# A nanobody against a putative gamma-glutamylcyclotransferase

The surface this nanobody covers is a patchwork of helices and loops, with aromatic, aliphatic and charged side chains close together. It belongs to a putative gamma-glutamylcyclotransferase from Methylohalomonas lacus.

Target sequence: MSRYGVFVYGTLLDADLRCEVCGRSVPAAPARLPDYRRYRLRNLPYPGIVAEPGAEVVGQLLDVDARTLAALDRYEDSCYERRLLEVDSEAGRQRAYVYVIPQARRHLIDPRDWDLDRWRRWARRRG

Starting nanobody: QVQLQESGGGLVQAGGSLRLSCAASGSISSFSVVGWYRQAPGKQRELVAAILKKGFIVYANSVKGRFTISRDNAANTVYLQMNSLKPEDTAVYYCNVIYISDSGDSLAYWGQGTQVTVSS

The two are predicted to dock like this:
Amino acid sequence: MSRYGVFVYGTLLDADLRCEVCGRSVPAAPARLPDYRRYRLRNLPYPGIVAEPGAEVVGQLLDVDARTLAALDRYEDSCYERRLLEVDSEAGRQRAYVYVIPQARRHLIDPRDWDLDRWRRWARRRG
Amino acid sequence: QVQLQESGGGLVQAGGSLRLSCAASGSISSFSVVGWYRQAPGKQRELVAAILKKGFIVYANSVKGRFTISRDNAANTVYLQMNSLKPEDTAVYYCNVIYISDSGDSLAYWGQGTQVTVSS
């Protein structure tokens, strides 16, 4: 059975939401994505990341099967593109799927930082 | 330009039910977020329920299991079925949509709100 790495940096950092979206608990470990930066998206409660040399996104690396990857694709807004990028974790560097804002949609970026507490307040999910 | 019209609010006794409606002038299925918020006196406006694009639904923990958000794409209407109402649910309820335009701008539209009052 095929296994996939997925790097998450936004709403899916919330373990309860992640379990709800995936339909099960999935293995997760701390990870970092180099040369990307996380921002708010204008008028949206969830963030996006864009390429930015020298920056870094702190997140988690998920280990999922094909059914769970399909669930993640259904969860993510059409403004994202799924890409295969190299991420760093305690296990070393590996390729993982990442949902990014493509260059053509950079105007969706609100140039303020996003964090999970903003999502939790919006969704009224205290953690 | 999207216009939103809420209806269905009113006075109800605790334990009762209400169904809120929000009629939209645009296609409801095209919005990135469609949702209901509420604001009680002296409190900040807060999310109650939302439908994200591709159908994922979010509920505030305080209403989960009691409230159901739904939409009727043919009628361009979103609903909030509110069951087992409590005095703590008393608030003005607002419909909200967020739309990403063809030019890539995200735009937010709000209704004027409908009062829900739950008495003991």

Numbering runs sequentially along each chain, not by an antibody scheme. All structures and outcomes here are computed predictions, not lab measurements. Each variant is built on the current lead and compared with it, beginning with the starting nanobody.

## Across the binder's CDRs

With L52D+F56R, the binder is expected to bind less tightly. Two hydrophobic CDR2 side chains become charged, which could be costly if they need to be buried. Neither the start nor this variant docks convincingly, so contacts cannot test that idea.

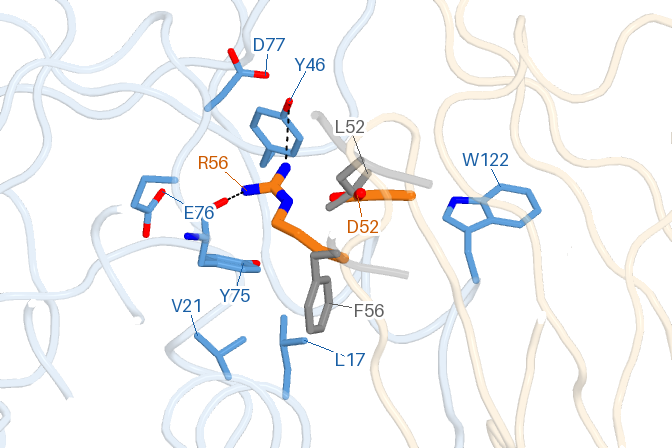
L52D+F56R near target Leu17, Val21, Tyr46 and Tyr75, with old side chains gray, new ones orange and target residues blue. These views use one predicted model apiece and draw its polar contacts as dashes; the text follows the consensus of the predictions, so the two can differ.

The predicted outcome of S32A+L52V is a loss. Binder position 32 in CDR1 gives up its hydroxyl and position 52 gets shorter, but there is still no reliable pose to interpret.

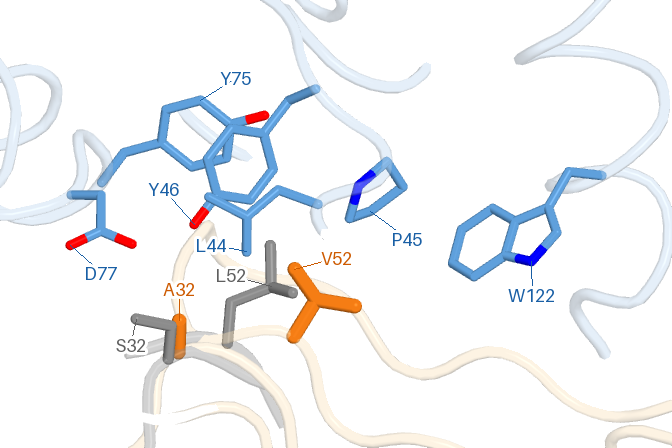
S32A+L52V with target Leu44, Tyr46, Asp77 and Trp122.

If K54Y+S106D is introduced, binding is predicted to weaken. CDR2 loses a positive charge and CDR3 gains a negative one. The binder's placement remains uncertain, leaving the cause open.

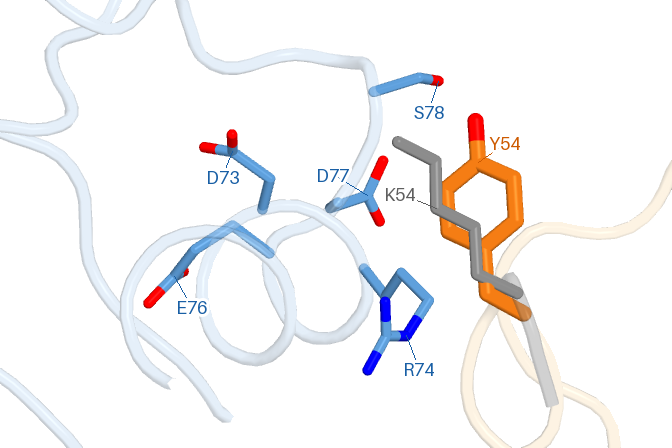
K54Y with target Asp73, Arg74, Glu76 and Asp77.

For the binder carrying I98F+S106Q, the modelled association is disfavored relative to the start. Both CDR3 side chains grow, again without a trustworthy pose.

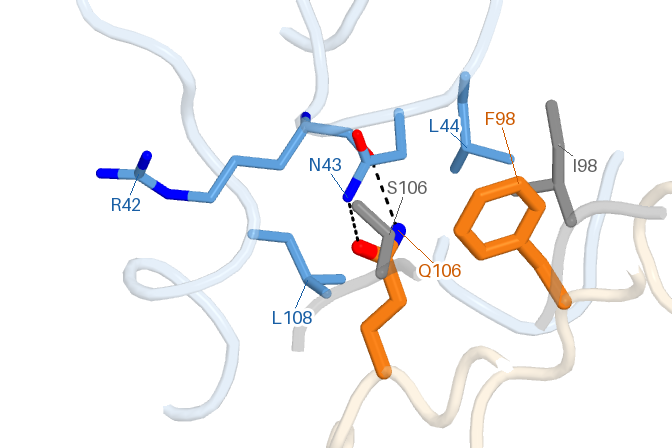
I98F+S106Q with target Arg42, Asn43, Leu44 and Leu108.

With D105T+L107S, weaker binding is expected. Small hydroxyl side chains replace an acid and a leucine in CDR3, and no defined contacts explain the result. The start remains the current lead.

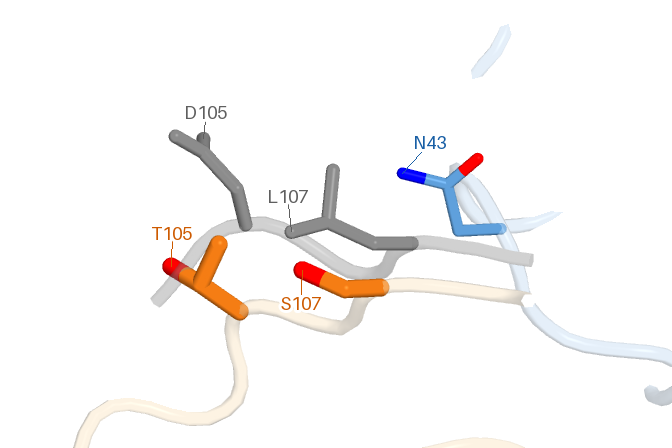
D105T+L107S near target Asn43, with the old binder laid onto the new pose.

## CDR2 and its neighboring loops

The predicted outcome of Y59L is an improvement, and it becomes the current lead. The binder now has a credible pose, in which Leu59, at the end of CDR2, only grazes target Ala123 and Arg124. So little contact hardly explains the gain; replacing the bulky tyrosine may help indirectly, by letting nearby residues settle.

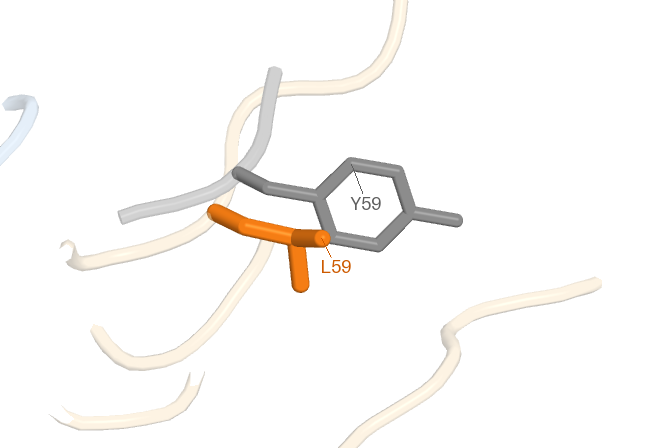
Y59L, with no target residue close enough to be drawn.

If S32H+D105T is introduced, binding is predicted to weaken sharply. In the lead, binder Ser32 hydrogen-bonds to target Asp77, while binder Asp105 just brushes target His107 and Leu108. The variant loses the defined pose. A histidine ring may fit poorly where a small hydroxyl meets the carboxylate, though D105T could contribute too.

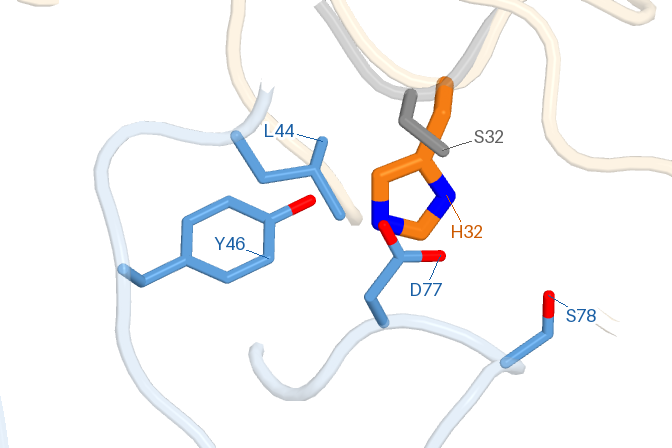
S32H near target Leu44, Tyr46, Asp77 and Ser78, with the variant laid onto the earlier pose.

For the binder carrying A50T+L59N, the modelled association is strongly disfavored. Binder Ala50 rests against target Trp122 in the lead, and Leu59 lies at the rim. Both become polar, and the docking turns unreliable. A branched threonine could crowd the tryptophan, or asparagine could undo the benefit of leucine.

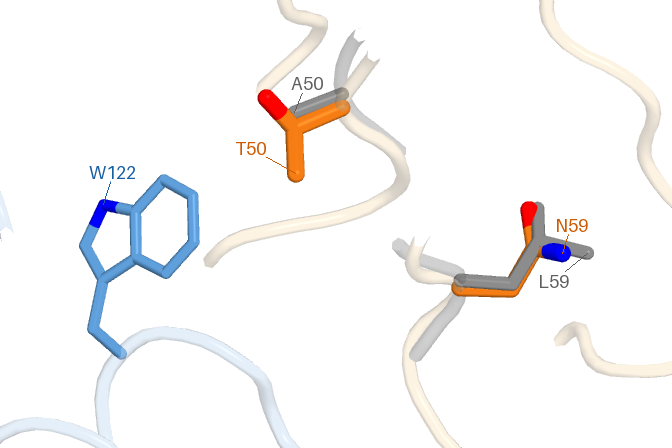
A50T+L59N near target Trp122, with the variant laid onto the earlier pose.

With F56T+G104F, the binder is expected to bind far less tightly. The lead's Phe56 lies against target Leu17 and Glu20, and its Gly104 backbone hydrogen-bonds to target His107. No dependable pose survives. Threonine probably cannot cover the helix as a phenyl ring does, but the added bulk in CDR3 is not tested separately.

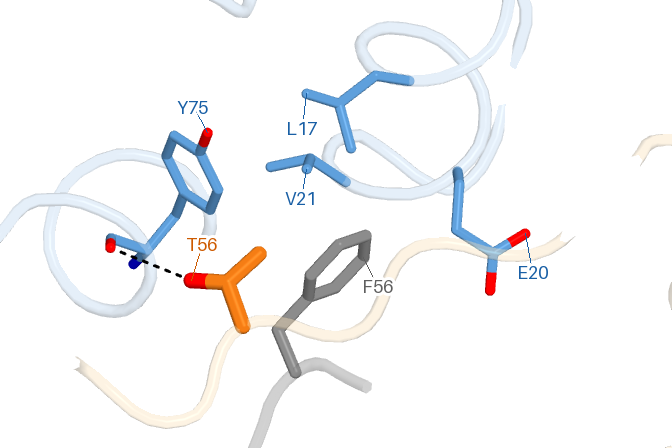
F56T with target Leu17, Glu20, Val21 and Tyr75.

The predicted outcome of K53R+S106A is a large loss. In the lead, binder Lys53 only skims target Asp77 and Ser78, whereas Ser106 hydrogen-bonds to the backbone of target Arg42. Alanine cannot make that side-chain bond, a plausible reason the pose dissolves, although the larger arginine may also interfere.

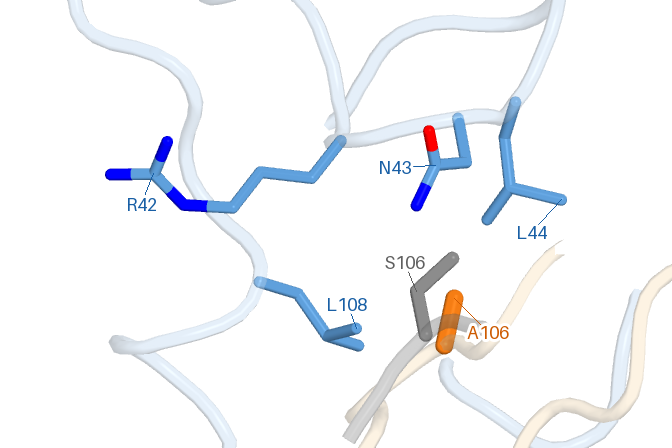
S106A near target Arg42, Asn43 and Leu44, with the variant laid onto the earlier pose.

If K53G+D105R is introduced, binding is predicted to improve greatly, and both changes join Y59L in the current lead. Gly53 has no persistent target contact, and binder Arg105 only brushes target Leu108, so direct contacts explain little.

The shifts are elsewhere. Binder Val58 gains packing on target Trp119, and Ile100 on target Leu108. Meanwhile binder Val33 leaves target Pro45, and Gly104 loses its backbone bond to target His107. A more flexible CDR2 or the charge reversal in CDR3 may let the binder reseat itself; neither can take the credit alone.

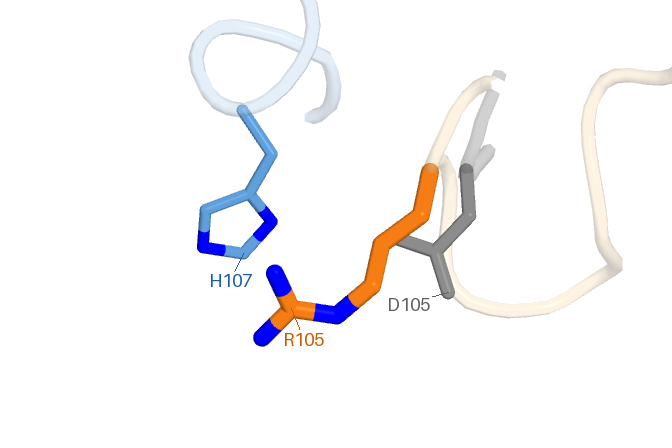
D105R with target His107.

## The CDR3 edge and the target's aromatic residues

For the binder carrying L107A, the modelled association is on par with the current lead, which stays in place. Leucine and alanine both make only glancing contact with target Asn43, suggesting that the longer side chain adds little. Binder Arg105 picks up packing on target His107, with no clear net benefit.

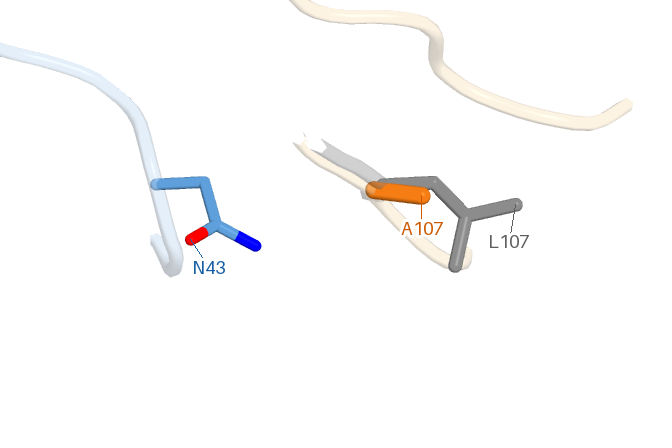
L107A with target Asn43.

With L52I+F56Y, much weaker binding is expected. The lead's Leu52 sits against target Trp119, and isoleucine reaches Tyr46 and Trp122 as well. Binder Phe56 covers target Leu17, Glu20, Val21 and Tyr75; tyrosine keeps the hydrophobic partners and hydrogen-bonds to Glu20. Binder Gly104 also regains its backbone bond to target His107.

However, binder Lys54 loses its packing on target Arg74, and Ser106 its hydrogen bond to target Asn43. The altered CDR2 side chains may shift the whole binder, so that local gains cost it contacts elsewhere.

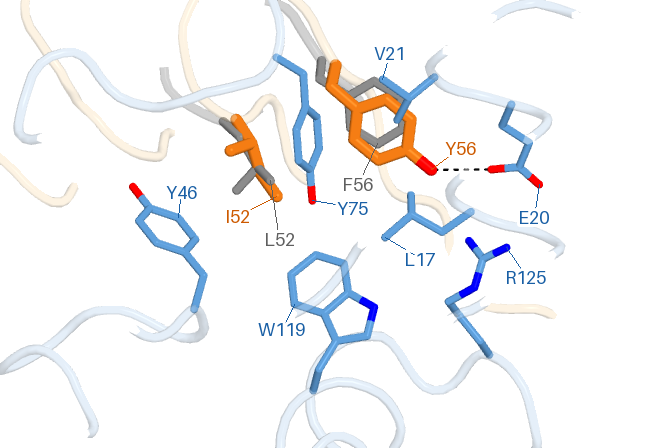
L52I+F56Y with target Leu17, Glu20, Tyr46, Tyr75 and Trp119.

The predicted outcome of L52K+G104F is a loss. Binder Lys52 trades the leucine's Trp119 contact for packing on target Tyr46 and Tyr75, plus a hydrogen bond to the Tyr75 backbone. Where glycine only grazed the target, binder Phe104 lies against target Arg105, His107 and Leu108, with a backbone bond to His107.

Again, binder Lys54 comes off target Arg74 and Ser106 loses its bond to target Asn43. Those losses, or the cost of tucking a charge among aromatic rings, may outweigh the new contacts.

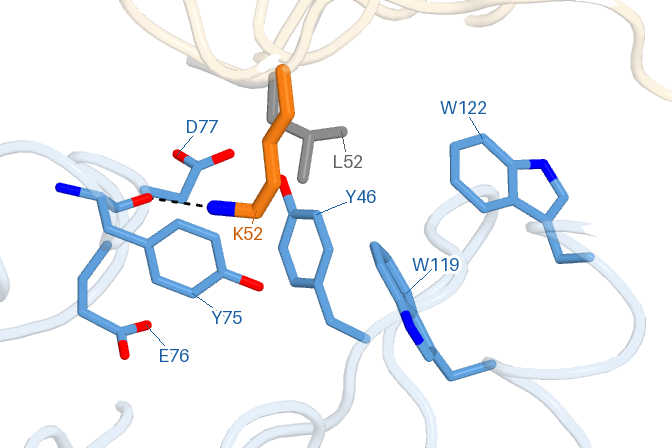
L52K with target Tyr46, Tyr75, Glu76 and Trp119.

If V34L+G104W is introduced, binding is predicted to improve, and this variant becomes the current lead. Binder Trp104 replaces glycine's light touch on target His107 and Leu108 with packing on target Cys79 and Arg105, a sulfur-bearing side chain and a long cation that both suit an indole ring. Binder position 34 has no steady target contact as either valine or leucine.

Binder Val33 gains packing on target Trp122 and Lys54 a hydrogen bond to the target Glu76 backbone, while Leu52 leaves target Trp119. The new ring is a tempting explanation, but Leu34 may be adjusting the loops from within.

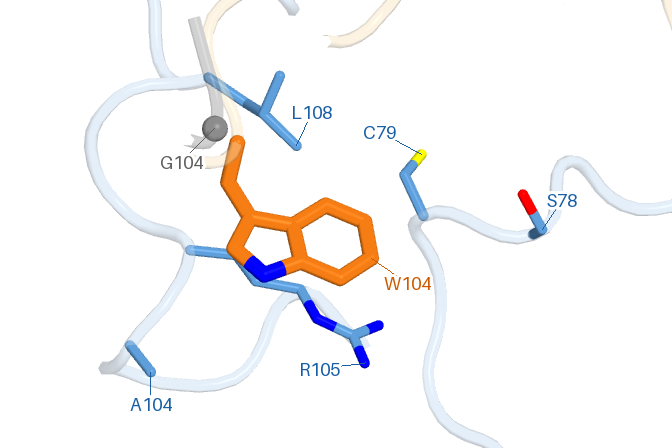
G104W with target Ser78, Cys79, Arg105 and Leu108.

## The whole interface

The best design carries V34L+K53G+Y59L+G104W+D105R. It has a confidently modelled interface and is predicted to bind far better than the start.

Final nanobody: QVQLQESGGGLVQAGGSLRLSCAASGSISSFSVLGWYRQAPGKQRELVAAILGKGFIVLANSVKGRFTISRDNAANTVYLQMNSLKPEDTAVYYCNVIYISDSWRSLAYWGQGTQVTVSS

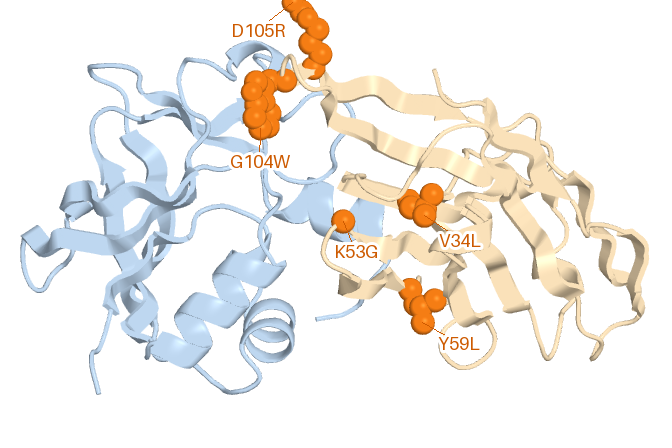
The final complex, with the target pale blue, the binder pale orange and side chains that differ from the start as orange spheres.

The predictions favor hydrophobic cover on both sides of a polar region. Target Trp122 is surrounded by compact nonpolar side chains at binder positions 33, 47, 50 and 58, and hydrogen-bonds to framework Tyr37. Binder Phe56 covers target Leu17, Glu20, Val21 and Tyr75. In CDR3, Ile98 meets target Asn43 and Leu44, Ile100 meets Cys79 and Leu108, and Trp104 meets Cys79 and the target's Arg105.

The favored polar contacts come from small hydroxyls and long basic side chains. Binder Ser32 bonds to target Asp77, and Ser106 to Asn43 and the Arg42 backbone. Binder Lys54 reaches the backbones of target Asp73 and Glu76, and binder Arg105 bonds to target His107. Gly53 and Leu59 appear to matter indirectly, if through anything, and position 107 tolerates alanine.

The predictions argue against replacing binder Ser32, Leu52, Phe56 or Ser106. Every variant doing so fares worse, though each carries a second change. They also caution against bulk at position 104 as a general recipe, since both phenylalanine variants lose ground, and against adding local contacts at the expense of those made by Lys54 and Ser106.